Mutations in a minibinder against a ProQ/FinO domain protein

The binder covered a mostly helical surface on a ProQ/FinO domain-containing protein from Morganellaceae, taking in arginines and lysines, a patch of serines, tyrosines and nonpolar residues, and a few acidic side chains. All structures and outcomes described here came from a structural model and remain plausible predictions, unconfirmed by measurement.

Target sequence: MTRYWPELFPDGQLRPMKIGLKEDLLLDRKVRELPVSVRTLTRCLSSVSYAGGYRLTVIAGAARYDKDGHSCGTVTPEEETDSVKRLEKLRKRQAKGKAE

Starting binder sequence: LSAKLKKLYDEIVDIIPDEMDPKMDKLFSLFKKGLVSKKEEKKVEKALEKAIDILMNSGDPYKMMKAGDMLEDLFDDVEDGAKKLEKALKNS

The predicted pose of the binder on its target:
């Protein structure tokens, strides 16, 4: 993915993605005739969005970035709240597994 | 292993996060061992259908993240149920 869109995660640093980024990448894929399938692109984006490093970037007011590295929107307080809840749930699950 | 479950597995295996591959393999293993009830099997089928729809049709990174979270919770719940069933069989 970074081969075709090198500005999205400069130096491999994860950061919040623009809402609608997948549609932008699918359109650009068609226009540039890139040799990446829709399913391969979907797997790449699902892997990034699920990564622990990505979740740590989901902080209210943080900029989102488009395929060209331009800021486009911000992370909402609701998204940060949900991210914090998820991290706490995962911490509790790990603690429960160790206590057994 | 039902034909519906096998079709859903084939549809999702190459679009889920890379980190989930071992957990998906474990899930499939539990079905082969008969450690997943029919009730849990239906829950798995519904969750896989929902995740496929979200991953293929949503461009919202937040929704894709939550689909991954839903799958992770599903995998853990099914594994926990399988462990309880296996323990009960050994204690009988």
């Amino acid at each position: 993915m970074t081969r075709y869109w090198p500005e999205l995660f400069p130096d491999g640093q994860l950061r919040p993605m623009k809402i609608g980024l997948k549609e932008d990448l699918l359109l650009d894929r068609k226009v540039r005739e890139l040799p990446v399938s829709v399913r391969t692109l979907t797997r790449c984006l699902s892997s990034v969005s699920y990564a622990g490093g990505y979740r740590l970037t989901v902080i209210a007011g943080a900029a989102r970035y488009d395929k060209d590295g331009h800021s486009c929107g911000t992370v909402t307080p609701e998204e940060e709240t949900d991210s914090v809840k998820r991290l706490e749930k995962l911490r509790k699950r790990q603690a429960k597994g160790k206590a057994e | 292993l039902s034909a519906k479950l096998k079709k859903l597995y084939d549809e999702i295996v190459d679009i889920i996060p890379d980190e989930m591959d071992p957990k998906m393999d474990k899930l499939f293993s539990l079905f082969k061992k008969g450690l997943v009830s029919k009730k849990e099997e239906k829950k798995v089928e519904k969750a896989l259908e929902k995740a496929i729809d979200i991953l293929m049709n949503s461009g919202d990174p937040y929704k894709m993240m939550k689909a991954g979270d839903m799958l992770e919770d599903l995998f853990d719940d099914v594994e926990d149920g399988a462990k309880k069933l296996e323990k009960a069989l050994k204690n009988s």

The 92-residue binder met the target mainly through the loop between its first two helices, the start of the second, the end of the third and one face of the fourth. Each variant was made from, and compared with, the best design so far, called the reference.

The first variant changed methionine 64 to phenylalanine in the binder's fourth helix, where the methionine rested against target Leu45 and Ser46. The mutation was predicted to be tolerated, without gain, and was not kept. The ring lay against target Lys22 and Leu45, while binder Met56 lost its contacts with target Lys22 and Thr42. The gains and losses may have cancelled.

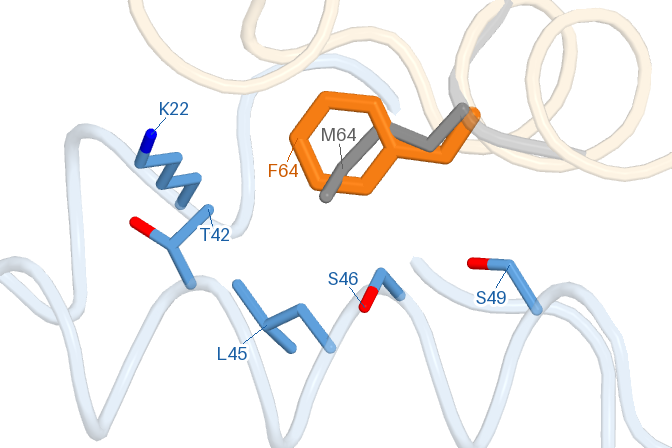
Methionine 64 to phenylalanine, with the old side chain gray, the new one orange, and target Lys22, Thr42, Leu45, Ser46 and Ser49 blue. Here and below, any dashes link polar atoms that lie close in one sampled model; the discussion ignores those that don't recur across predictions.

Leucine 55 to isoleucine altered a third-helix residue that made a backbone hydrogen bond to target Lys22. Predicted binding was much weaker. That bond survived and binder Pro61 reached target Ile19, but binder Ile16 lost its bond to target Arg43, and binder Met56 left target Thr42. Isoleucine branches close to the backbone and may have shifted the helix and its neighbors.

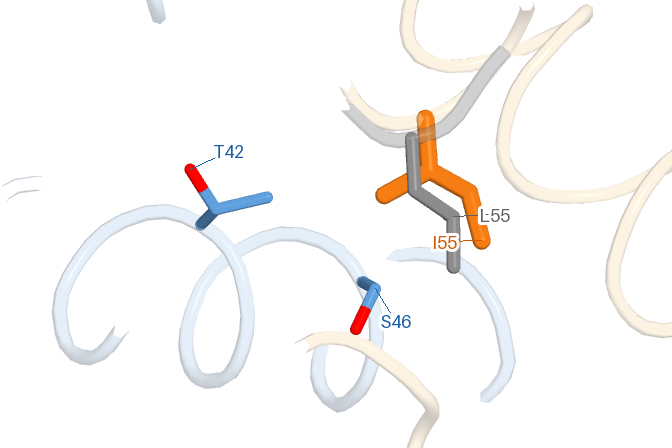
Leucine 55 to isoleucine, with target Thr42 and Ser46.

In the binder's first loop, proline 17 to threonine replaced a ring nestled against target Ser46, Ser47 and Tyr50. This was computed to be highly unfavorable. The variant could not be placed reliably on the target, so its contacts were unknown. Proline probably supplied both a close-fitting surface and a rigid backbone for the loop.

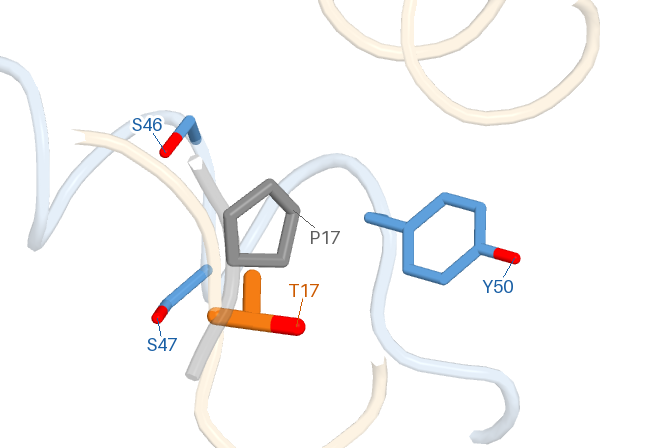
Proline 17 to threonine, with target Ser46, Ser47 and Tyr50.

Next came isoleucine 16 to arginine, at a loop position with a backbone hydrogen bond to target Arg43. The modelled interaction got weaker. The bond disappeared, and the new positive charge sat near that of Arg43, suggesting repulsion. Packing against target Thr42, Ser47 and Tyr54 was also lost elsewhere, so the loop's fit may have suffered too.

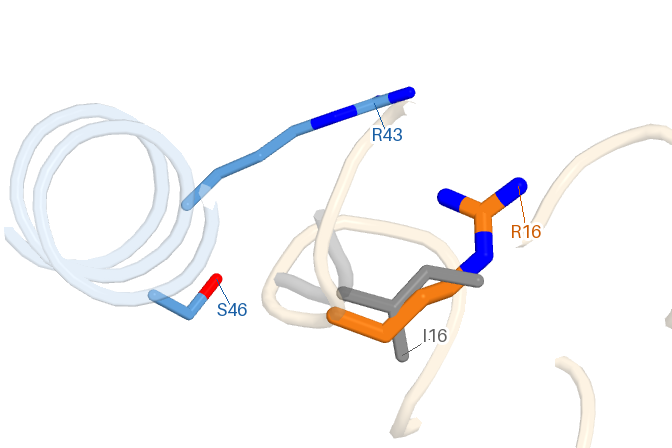
Isoleucine 16 to arginine, with target Arg43 and Ser46.

Aspartate 73 to glutamine changed a fourth-helix residue that formed salt bridges with target Arg86, Lys89 and Arg93. The variant was predicted to bind more weakly. Glutamine managed only a hydrogen bond to Lys89, and binder Lys23 ended up near the like charge of target Arg93. A neutral amide was apparently a poor substitute for a carboxylate facing this basic cluster.

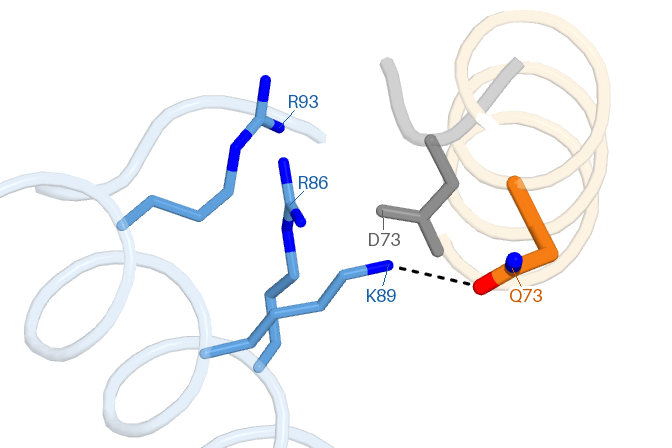
Aspartate 73 to glutamine, with target Arg86, Lys89 and Arg93.

Near the start of the fourth helix, tyrosine 62 to histidine replaced a ring that lay against target Glu79 and Asp82 and hydrogen bonded to the latter. Predicted binding was stronger, and this variant became the reference. Histidine kept the Glu79 contact and the bond to Asp82. A smaller ring able to carry positive charge might suit these acidic neighbors, although no added contact accounted for the gain.

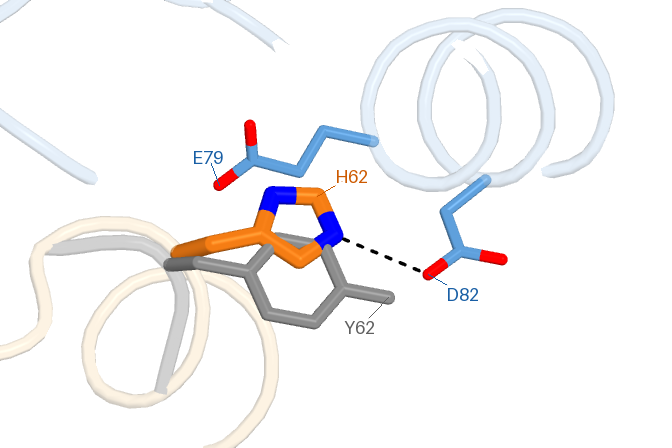
Tyrosine 62 to histidine, with target Glu79 and Asp82.

On the His62 background, glutamate 19 to leucine altered a second-helix residue that only grazed target Tyr50 and Ala51. The mutation was predicted to be severely damaging. Leucine settled against Tyr50, but binder Glu11 and Val13 lost their backbone hydrogen bonds to target Arg39 and Arg43, and binder Ile15 came away from Arg39. The new hydrophobic contact may have pulled the preceding segment out of position.

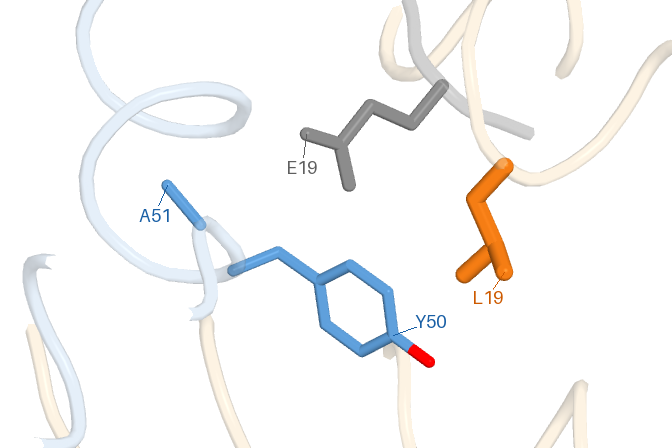
Glutamate 19 to leucine, with target Tyr50 and Ala51.

Aspartate 10 to alanine shortened a first-helix side chain in marginal contact with target Arg39. The modelled interaction was essentially unchanged, and the reference stood. Alanine was just as marginal a neighbor, suggesting that this acid had contributed little despite the nearby arginine.

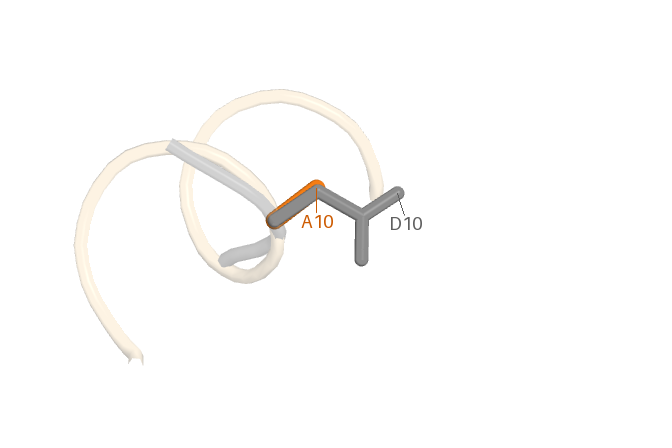
Aspartate 10 to alanine, with no target residue near enough to be drawn.

Aspartate 76 to tyrosine, in the fourth helix, replaced a salt-bridge partner of target Arg93. The change was computed to be favorable, and Tyr76 joined His62 in the reference. The ring lay against Arg93. Aromatic rings pair well with arginine's flat guanidinium group and aliphatic stem, which may have been worth more here than an ion pair competing with water.

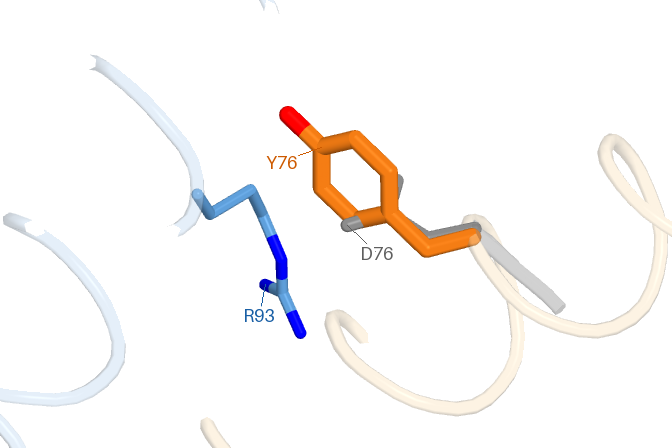
Aspartate 76 to tyrosine, with target Arg93.

In the second helix, aspartate 25 to asparagine neutralized a residue with no persistent target contact. Predicted binding stayed about the same, and the reference was retained. Asparagine also stayed clear of the target, which probably explained the indifference to charge.

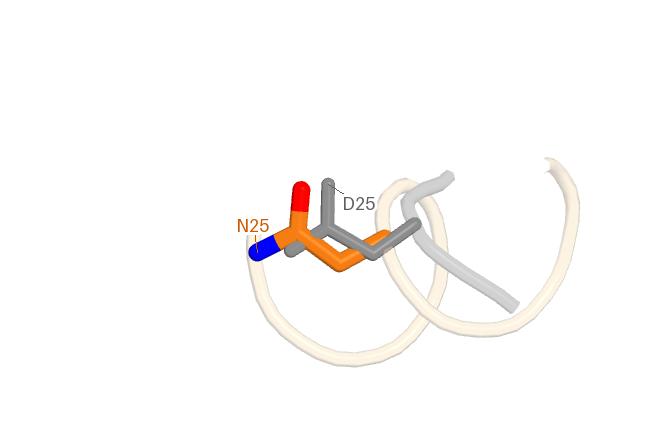
Aspartate 25 to asparagine, with no target residue close enough to show.

Glutamate 72 to glutamine changed a fourth-helix residue that touched and hydrogen bonded to target Tyr50 and formed salt bridges with target Arg86 and Arg93. It was predicted to be tolerated but offered no advantage and was not adopted. Glutamine preserved the Tyr50 contacts and hydrogen bonded to Arg86, while Arg93 switched its salt bridge from binder Asp73 to binder Asp80. Hydrogen bonding seemed sufficient at this position.

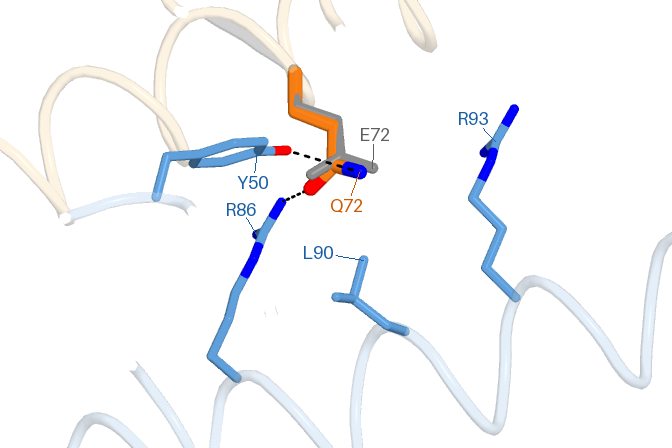
Glutamate 72 to glutamine, with target Tyr50, Arg86, Leu90 and Arg93.

Isoleucine 16 to tryptophan revisited the loop residue with the backbone hydrogen bond to target Arg43. This variant was predicted to bind more weakly. Tryptophan merely brushed target Arg43, Ser46 and Ser47, and the bond was gone, although binder Asp18 gained a salt bridge to Arg43. Since arginine had also broken this bond, a larger side chain, charged or not, probably disturbed the loop.

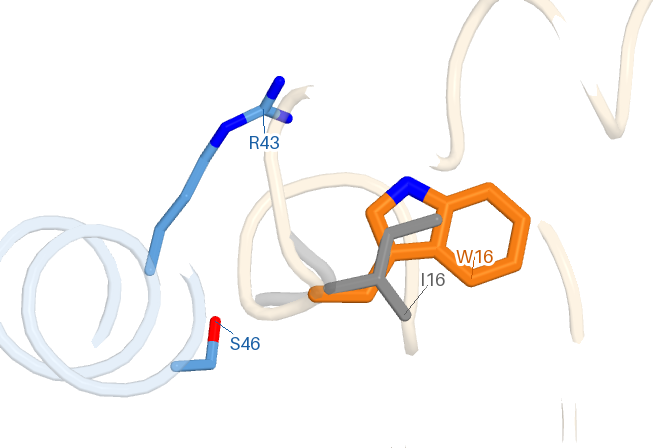
Isoleucine 16 to tryptophan, with target Arg43 and Ser46.

One variant combined aspartate 25 to asparagine, methionine 64 to tryptophan and aspartate 80 to lysine. Binder Met64 touched target Leu45 and Ser46, whereas Asp25 in the second helix and Asp80 in the fourth had no lasting target contacts. The modelled interaction got stronger, and all three mutations entered the reference. Trp64 spread across target Met17, Lys22, Leu45 and Ser49, while binder Asn25 and Lys80 stayed off the target and binder Glu72 lost its salt bridge to target Arg86. The indole may have filled this patch more fully than phenylalanine had. Asn25 alone had been neutral, but Trp64 and Lys80 were never tested separately, so the gain belonged to the combination.

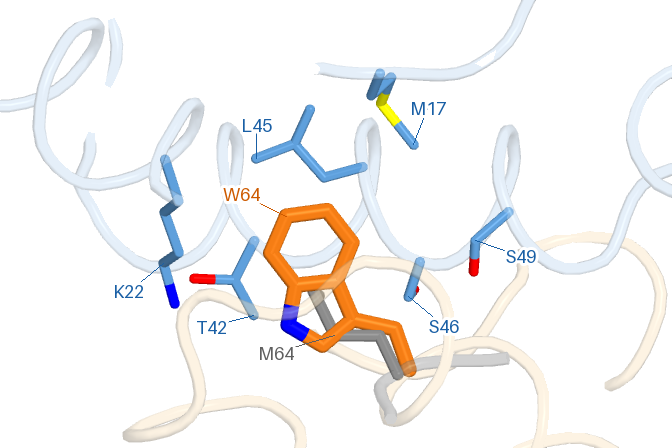
Methionine 64 to tryptophan, with target Met17, Lys22, Thr42, Leu45, Ser46 and Ser49.

Another variant combined methionine 20 to valine, methionine 65 to arginine and aspartate 73 to leucine. In the binder's second helix, Met20 leaned on target Tyr50. In its fourth, Met65 lay against target Ser49, Tyr54 and Arg55, and Asp73 paired with target Arg86, Lys89 and Arg93. The set was computed to be strongly unfavorable and gave no dependable bound arrangement. Reduced packing on Tyr50, a positive charge beside Arg55 and removal of the carboxylate were all plausible causes that could not be separated.

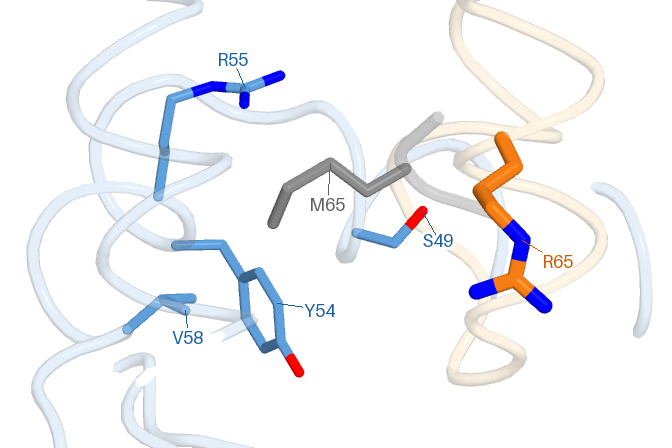
Methionine 65 to arginine, with the variant overlaid on the earlier design's pose beside target Ser49, Tyr54, Arg55 and Val58.

Lysine 83 to aspartate reversed a charge farther along the fourth helix, at a position with no regular target partner. The computed effect was neutral, and the lysine stayed. Aspartate found no steady partner either, and binder Glu72 lost its hydrogen bond to target Tyr50 at little apparent cost. The position was probably too peripheral for its charge to matter.

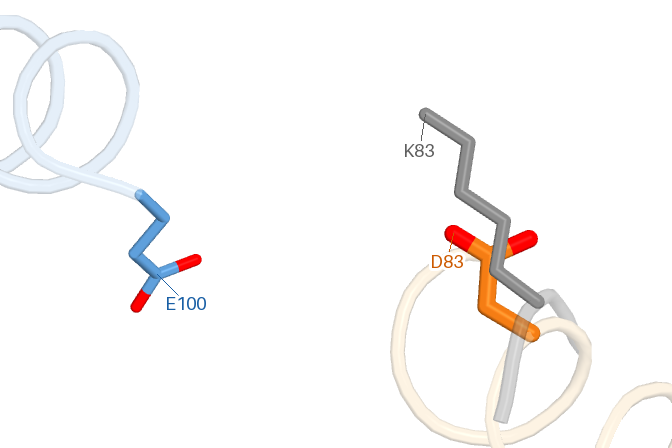
Lysine 83 to aspartate, with target Glu100.

Aspartate 73 to lysine reversed the fourth-helix charge paired with target Arg86, Lys89 and Arg93. Predicted binding was far weaker. The lysine lay against Arg93 with the salt bridges gone, binder Lys66 came close to the like charge of target Arg86, and binder Met65 left target Ser49. The penalty exceeded that seen earlier with glutamine, consistent with repulsion being added to lost attraction.

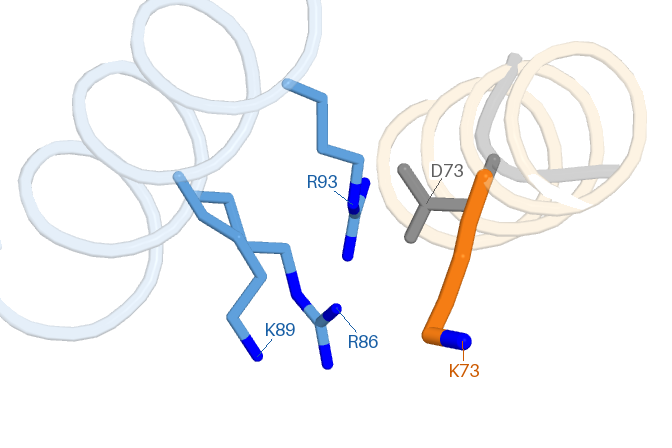
Aspartate 73 to lysine, with target Arg86, Lys89 and Arg93.

The best design overall carried tyrosine 62 to histidine, aspartate 76 to tyrosine, and the combination of aspartate 25 to asparagine, methionine 64 to tryptophan and aspartate 80 to lysine. It was predicted to bind much more tightly than the starting design, and its interface was modelled with confidence.

Final binder sequence: LSAKLKKLYDEIVDIIPDEMDPKMNKLFSLFKKGLVSKKEEKKVEKALEKAIDILMNSGDPHKWMKAGDMLEDLFYDVEKGAKKLEKALKNS

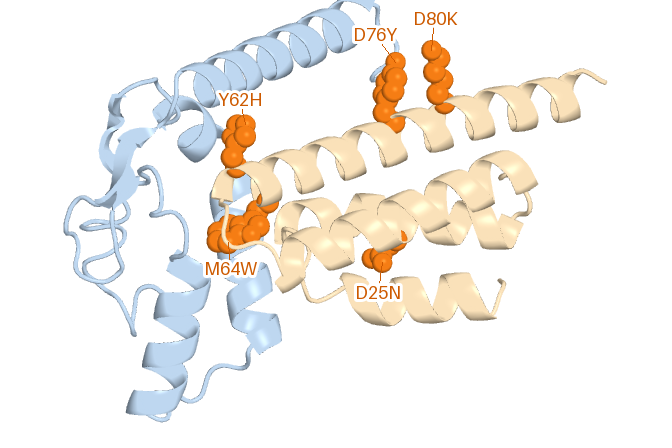
The whole final complex, with the target pale blue, the binder pale orange and side chains that differ from the start as orange spheres.

The predictions favored a binder that met the target's Arg86, Lys89 and Arg93 with an acid at position 73 and an aromatic ring at 76. Binder Asp69, never mutated, added salt bridges to target Arg55 and Arg86, while position 72 accepted either an acid or an amide. Earlier in that helix, histidine was preferred to tyrosine at 62, opposite target Glu79 and Asp82. Hydrophobic side chains at 64 and 65 covered the patch around target Leu45 and Ser49, with Trp64 supported only as part of a combination.

Against target Arg39 through Tyr50, the predictions favored preserving the binder's first loop and its backbone hydrogen bonds, with Ile16 and Pro17 in place and Glu19 and Leu55 unchanged. They disfavored larger residues at 16, threonine at 17, leucine at 19, isoleucine at 55, and a neutral or especially a positive residue at 73. The single mutations at peripheral binder positions 10, 25 and 83 made little predicted difference.